Design review of a minibinder for bacterial 5-hydroxyisourate hydrolase

A methionine on a loop of the target, bacterial 5-hydroxyisourate hydrolase, met both helices of this 65-residue binder. The rest of the site comprised neighbouring strands and loops that included three tyrosines.

Target sequence: MAEGAKGGSGRLTTHVLDTMAGRPAAGLALALFAFEADGRRTLLGRATTNADGRLDAPLLGPGTIRTGRFELVFEVAAYFRARGVVLPEPPFLETVPIRFGIADADAHYHVPLLVSPYGYTTYRGS

Starting binder sequence: SEPLRKLHEIVLREIFQQFLQYVAVEGGKMSGEEIQQLFENLQRVAEIVTEEFKEAEAAEKEAAQ

In silico complex, binder last:
């Protein structure tokens, strides 16, 4: 198991921008899940964005990143409510799940979220 | 690169589409000043995104050397 034992050199990151307020989304909670071969979704970790709308450490860092199928779940309604935004009930966006694949554990995967109460955009960034 | 520049253009368009959608839903409850502030807010997000794309282009150029 020599070469298969070490993790990849890549990393998984995110950046959340609040398009309604015009600034990084600070204090936005999120969770990262992996999908197992049997179809189960396993929680890998939780995080909260910092003042720049980023995380203080990569969601998956060098040595930890691996290939697979993943999902980030962003707690967007909770974020807007904590900032005093009055939302409809139920809100149009409660959470935003983004499912994606990592095919190359030596690559950087940046999964940003640009979000308002009524829409969002994601893409594979750099 | 051309793919990175194209993505940047698409992302900027999506940012302004979010503005249009929000105003369509909430604009009747907003003053003209509030709508202008929302537009300026999206411009600030567009600036942050543009800075990220500039950094990505610089990194892409360095890797190609």
């Amino acid at each position: 198991m020599a070469e298969g034992a070490k993790g990849g050199s890549g990393r998984l990151t995110t950046h959340v921008l609040d398009t309604m307020a015009g600034r990084p989304a600070a204090g936005l909670a999120l969770a990262l899940f992996a999908f197992e071969a049997d179809g189960r979704r396993t929680l890998l970790g939780r995080a909260t964005t910092n003042a720049d709308g980023r995380l203080d450490a990569p969601l998956l860092g060098p040595g930890t990143i691996r290939t697979g199928r993943f999902e980030l779940v962003f707690e967007v309604a909770a974020y807007f409510r904590a900032r005093g935004v009055v939302l409809p009930e139920p809100p149009f966006l409660e959470t935003v799940p983004i499912r994606f694949g990592i095919a190359d554990a030596d690559a950087h995967y940046h999964v940003p979220l640009l979000v308002s109460p009524y829409g969002y955009t994601t893409y594979r960034g750099s | 690169s051309e793919p990175l520049r194209k993505l940047h253009e698409i992302v900027l368009r999506e940012i302004f589409q979010q503005f249009l959608q929000y105003v369509a839903v909430e604009g009747g409850k907003m003053s003209g000043e509030e709508i202008q502030q929302l537009f300026e807010n999206l411009q600030r997000v567009a600036e942050i995104v543009t800075e990220e794309f500039k950094e990505a282009e610089a990194a892409e150029k360095e890797a190609a050397q």

The binder's first helix lay along the target's Tyr118, Thr121 and Tyr123, while the second crossed the target's Leu17, Thr19 and Met20. All structures and binding effects here were computed rather than measured, and they may be mistaken.

1. With threonine in place of Gln21, on the first helix, the predicted bond with the target was stronger than in the starting design. Glutamine had made no steady contact, and threonine only grazed the target's Tyr118. The benefit may have been indirect, as the binder's Glu14 gained a hydrogen bond to target Thr121, and its Gln18 one to the backbone of target Ser116. This candidate became the working design.

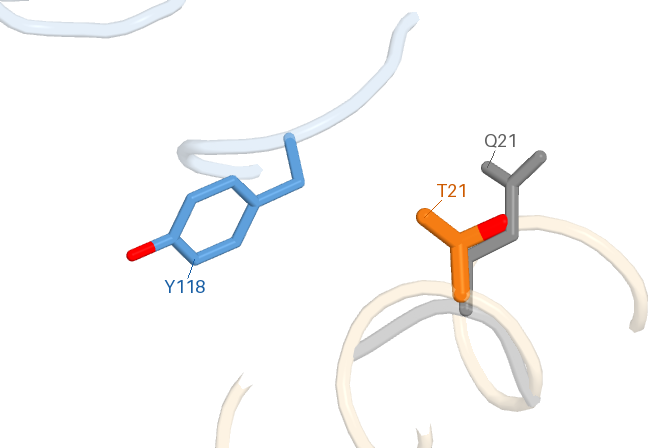
Threonine (new, orange) in place of Gln21 (old, gray), with the target's Tyr118 in blue. Only one of the repeated predictions is pictured each time, with dashes for its possible hydrogen bonds; only those that persist from model to model count as bonds in the text.

2. Versus the working design, the candidate with tyrosine in place of Ile15 and serine in place of Arg44 was predicted to be a far weaker binder. Tyrosine kept isoleucine's contact with target Leu114 and reached target Thr19, while serine lost arginine's hydrogen bond to the target's Gly22 backbone. The binder's Glu14 and Gln18 each lost a hydrogen bond, suggesting crowding by the ring, though neither mutation was tested alone.

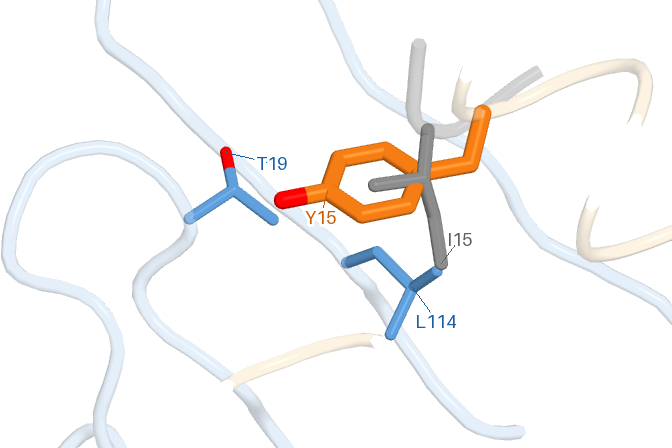
Tyrosine in place of Ile15, with the target's Thr19 and Leu114.

3. For alanine in place of Val11 and asparagine in place of Glu52, computed affinity declined sharply. Alanine still touched target Tyr123. Asparagine kept the hydrogen bond to target His15, but the salt bridge with target Arg54 became a hydrogen bond. Reduced nonpolar surface, lost charge pairing or both could have been responsible.

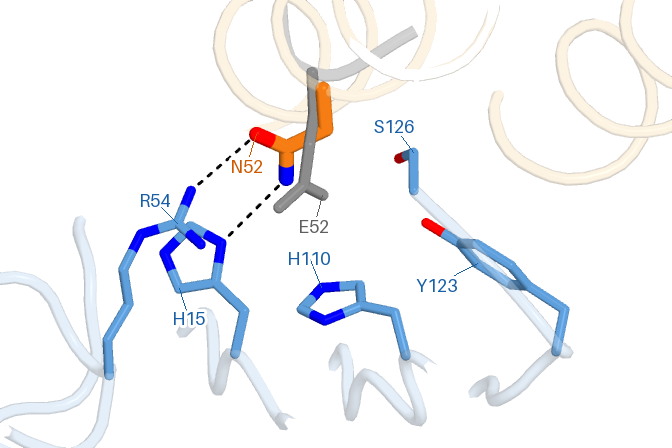
Asparagine in place of Glu52, with target residues including His15 and Arg54.

4. With asparagine in place of Glu14, the modelled bond with the target was weaker than in the working design. The shorter, neutral side chain still rested against target Thr121 but no longer hydrogen-bonded to it, a plausible cause.

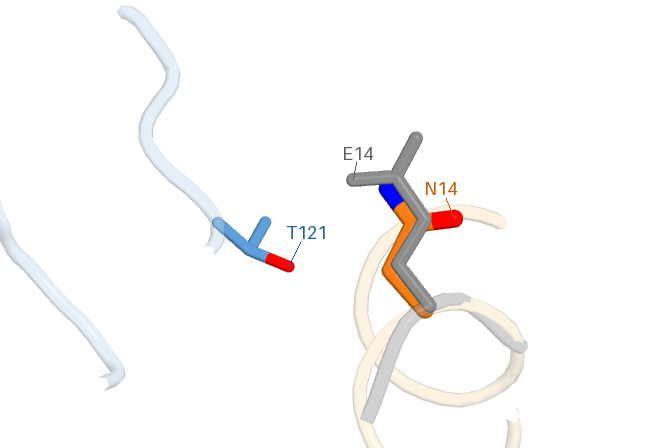
Asparagine in place of Glu14, with the target's Thr121.

5. Versus the working design, lysine in place of Arg44 was expected to give an equally good binder. Lysine lay against target Gly22 without arginine's hydrogen bond to its backbone, so that bond apparently mattered little. Arginine stayed.

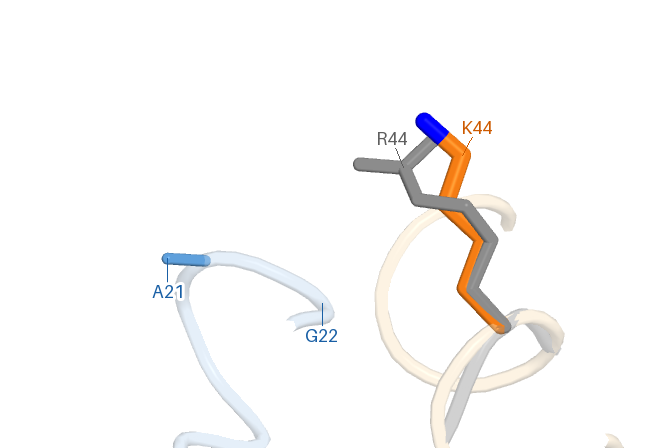
Lysine in place of Arg44, with the target's Ala21 and Gly22.

6. For asparagine in place of Val11, predicted affinity fell steeply. Asparagine still met target Tyr123, but the binder's Leu7, one helical turn away, lost contact with it. A polar amide probably suited this aromatic surface less than valine's methyl groups did.

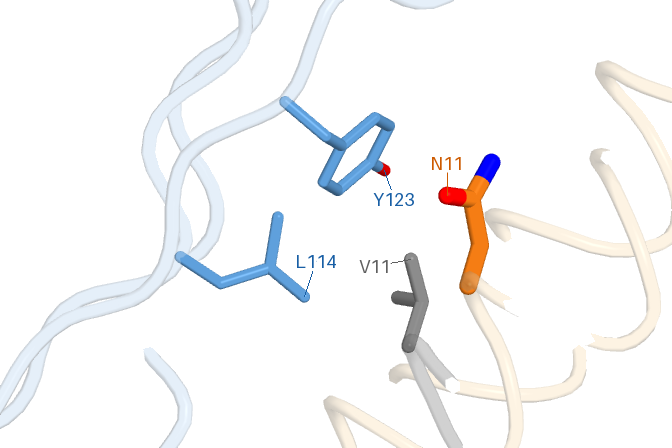
Asparagine in place of Val11, with the target's Leu114 and Tyr123.

7. With threonine in place of Gln18 and histidine in place of Asn41, computed binding was far weaker than in the working design. Glutamine had hydrogen-bonded to the target's Thr19, Ser116, Thr121 and Leu114 backbone, whereas threonine scarcely reached target Thr19. Histidine preserved asparagine's contacts with the target's Met20 loop. Lost reach at position 18 was thus the likelier cause, although it was not isolated.

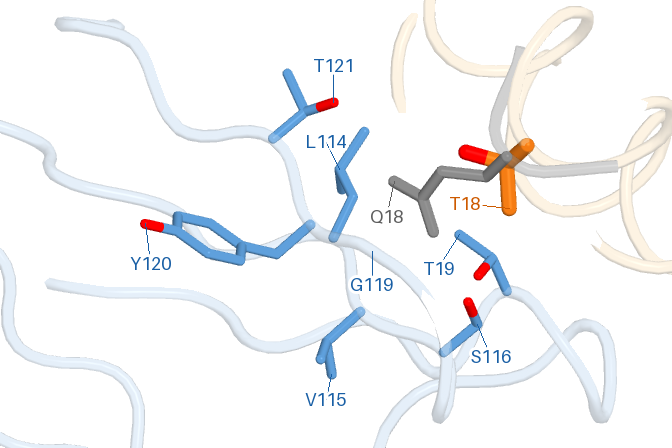
Threonine in place of Gln18, with target residues including Thr19, Ser116 and Thr121.

8. Against the working design, serine in place of Val11 with phenylalanine in place of Gln18 gave a much weaker predicted binder. The original residues had engaged the target's Tyr123 and the region around its Thr19 and Thr121, respectively. This candidate could not be placed reliably on the target, so no new contacts explained the result.

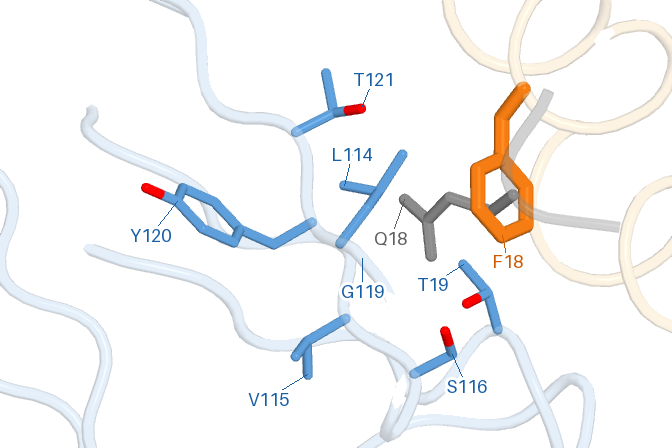
Phenylalanine in place of Gln18, with target residues including Thr19, Leu114 and Tyr120.

9. For histidine in place of Leu42 and alanine in place of Glu62, both on the second helix, predicted affinity improved greatly. Leucine had only brushed target Thr19, whereas histidine packed against it and hydrogen-bonded to its backbone. Position 62 made no steady contact before or after. The new bond offered a plausible explanation, but the two effects were not separated. Both mutations entered the working design.

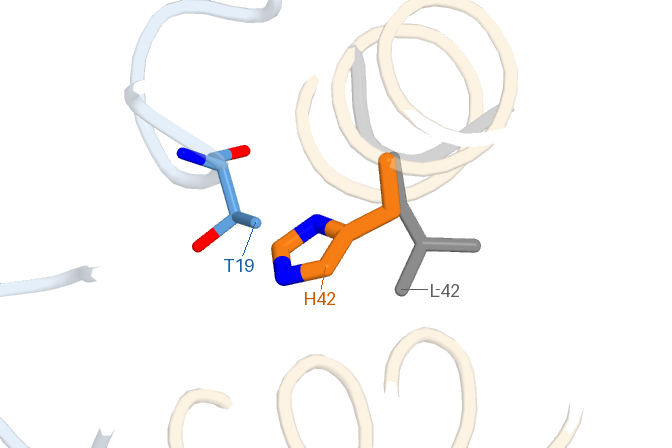
Histidine in place of Leu42, with the target's Thr19.

10. With lysine in place of Ile10, on the first helix, the modelled bond with the target was stronger than in the working design. Neither residue touched the target consistently, and small contact shifts elsewhere gave no clear explanation. Lysine may simply have suited a position facing solvent. It was carried forward.

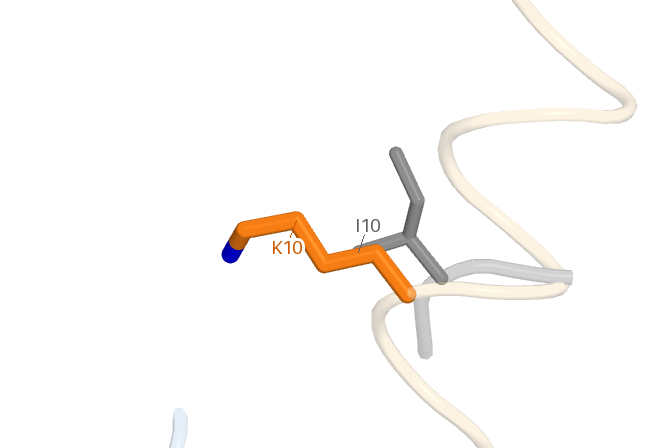
Lysine in place of Ile10, with no target residue near enough to draw.

11. Versus the working design, histidine in place of Glu14 was predicted to give the weaker binder. Like asparagine earlier, histidine kept contact with target Thr121 but lost the hydrogen bond, again suggesting that glutamate's carboxylate was the better partner.

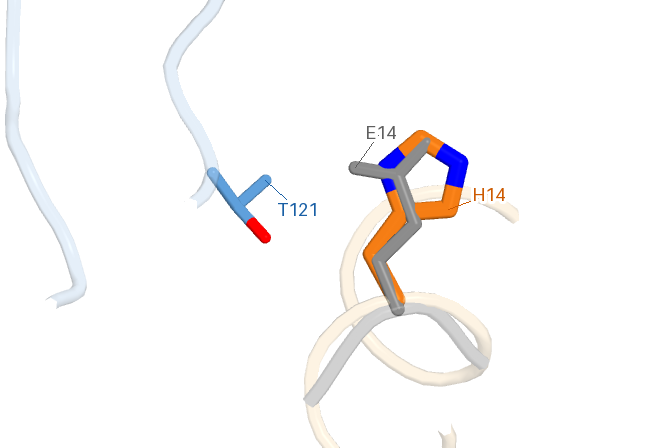
Histidine in place of Glu14, with the target's Thr121.

12. For histidine in place of Val45, computed affinity dropped sharply. Valine had sat on the second helix against the target's Leu17, Thr19 and Gly22. No dependable bound arrangement emerged for histidine, so a poor fit of its larger, polar ring remained only an inference.

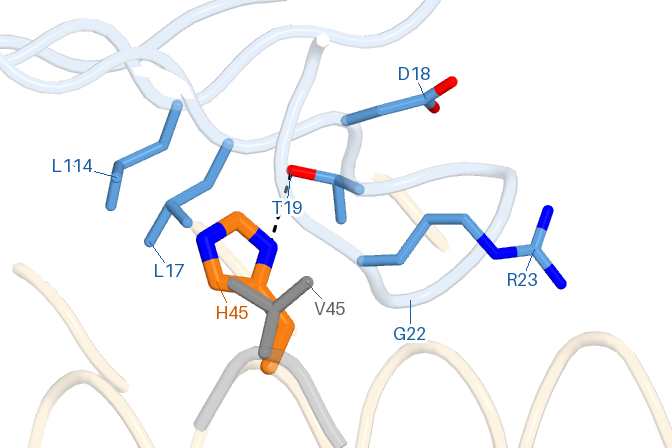
Histidine in place of Val45, with target residues including Leu17, Thr19 and Gly22.

13. With phenylalanine in place of Gln18 and isoleucine in place of Glu26, predicted binding was far weaker than in the working design. Phenylalanine lay against the target's Thr19, Val115 and Tyr120, among others, but made none of glutamine's hydrogen bonds. Isoleucine touched target Tyr118 without glutamate's hydrogen bond. The rigid ring, the lost polar contacts or both may have contributed.

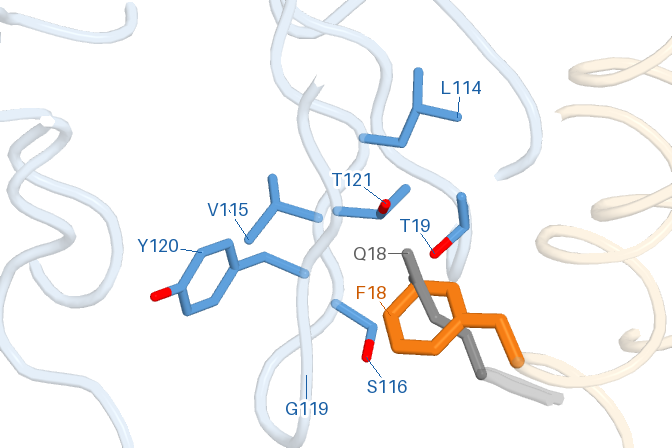
Phenylalanine in place of Gln18, with target residues including Thr19, Val115 and Tyr120.

14. Versus the working design, methionine in place of Gln18 with phenylalanine in place of Leu20 was expected to bind about equally well. Methionine gave up glutamine's hydrogen bonds and nestled against the target's Thr19, Leu114, Val115 and Tyr120. Binder position 20 stayed out of steady contact, while the binder's His42 gained a hydrogen bond to target Thr19. That bond and methionine's flexible fit may have offset the losses. Neither mutation was kept.

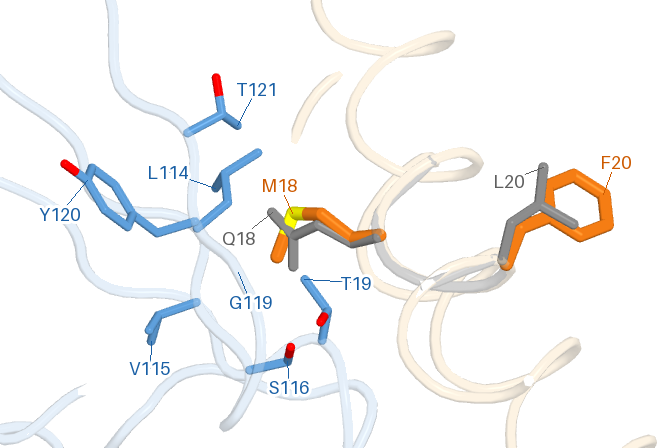
Methionine in place of Gln18 and phenylalanine in place of Leu20, with target residues including Thr19 and Leu114.

15. For methionine in place of Ala56, late in the second helix, modelled affinity held steady. Alanine had just reached target Ser126, and methionine packed against the target's Gly125 and Ser126. That chain end was perhaps too mobile to reward extra contact, and alanine stayed.

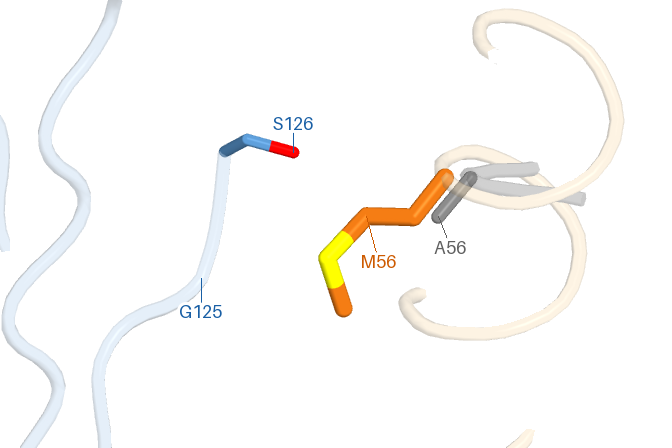
Methionine in place of Ala56, with the target's Gly125 and Ser126.

16. With glutamine in place of Leu38, the predicted bond with the target was about as strong as in the working design. Glutamine retained leucine's contact with target Met20 and added a hydrogen bond to its backbone, possibly offset by the cost of stripping water from the amide. Leucine was retained.

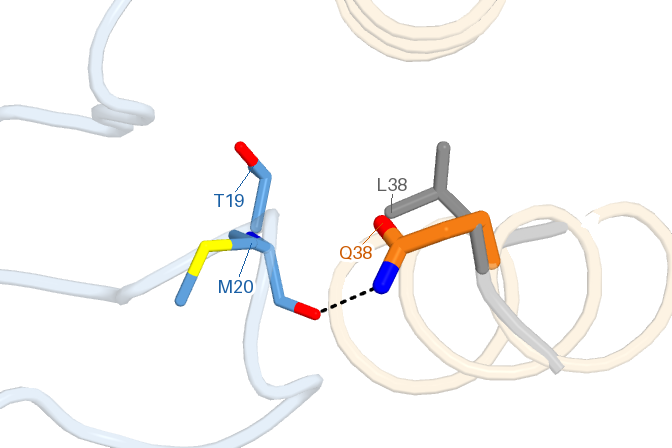
Glutamine in place of Leu38, with the target's Thr19 and Met20.

17. Compared with the working design, leucine in place of Ile48 gave an equally good computed binder. It kept contact with target Leu17 and added target Pro24, suggesting that either isomer covered this nonpolar patch adequately. The mutation was not adopted.

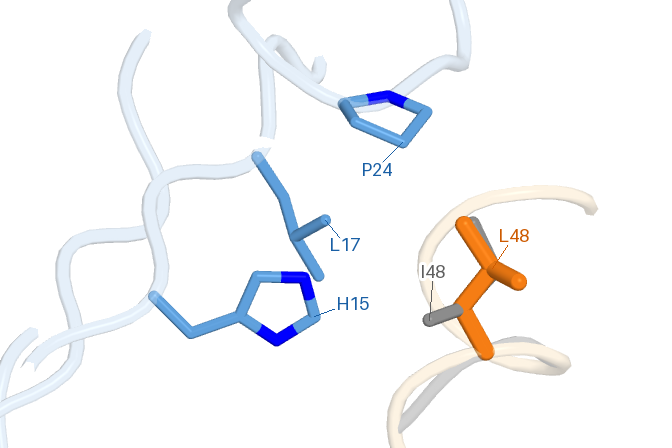
Leucine in place of Ile48, with the target's His15, Leu17 and Pro24.

18. For tyrosine in place of Leu7, early in the first helix, predicted affinity declined. Both side chains rested on target Tyr123, so the contacts did not explain the difference. Leucine stayed.

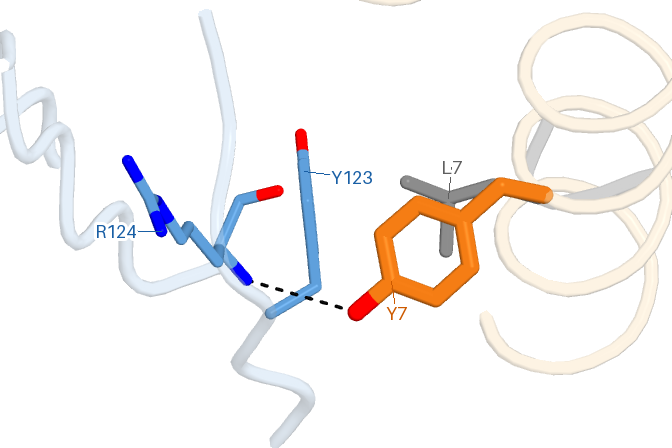
Tyrosine in place of Leu7, with the target's Tyr123 and Arg124.

The best design overall was candidate 10, predicted to bind far better than the start. It carried lysine in place of Ile10, threonine in place of Gln21, histidine in place of Leu42 and alanine in place of Glu62.

Final binder sequence: SEPLRKLHEKVLREIFQQFLTYVAVEGGKMSGEEIQQLFENHQRVAEIVTEEFKEAEAAEKAAAQ

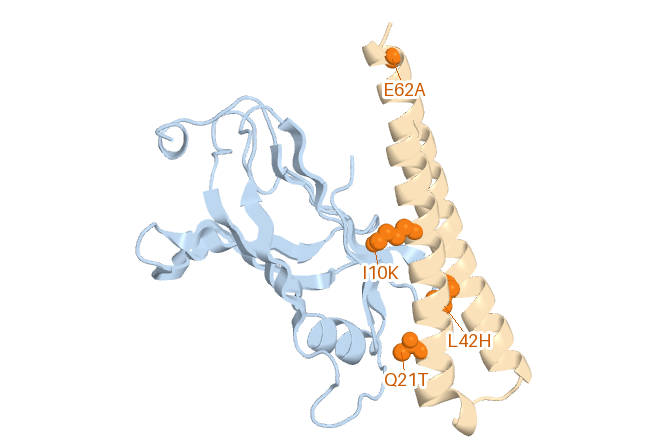
The whole final complex, with the target pale blue, the binder pale orange and side chains differing from the start as orange spheres.

On the binder's first helix, the predictions favored aliphatic Leu7 and Val11 against target Tyr123, Ile15 against target Leu114, and glutamates at 14 and 26 hydrogen-bonding to the target's Thr121 and Tyr118. Position 18 appeared to need a long, flexible side chain, either glutamine or possibly methionine. Outside the main contacts, the binder's Lys10 and Thr21 were preferred.

On the second helix, the predictions favored His42 bonded to the target's Thr19 backbone, compact Val45 and either isoleucine or leucine at 48 over target Leu17, and Glu52 paired with target Arg54. The evidence for binder positions 15, 18, 26, 42 and 52 came only from paired mutations, while positions 38, 44 and 56 each tolerated an alternative. The changes to avoid, by these predictions, were tyrosine at 7 or 15, small or polar residues at 11, loss of the hydrogen bond at 14, short or aromatic residues at 18, and a bulky polar ring at 45.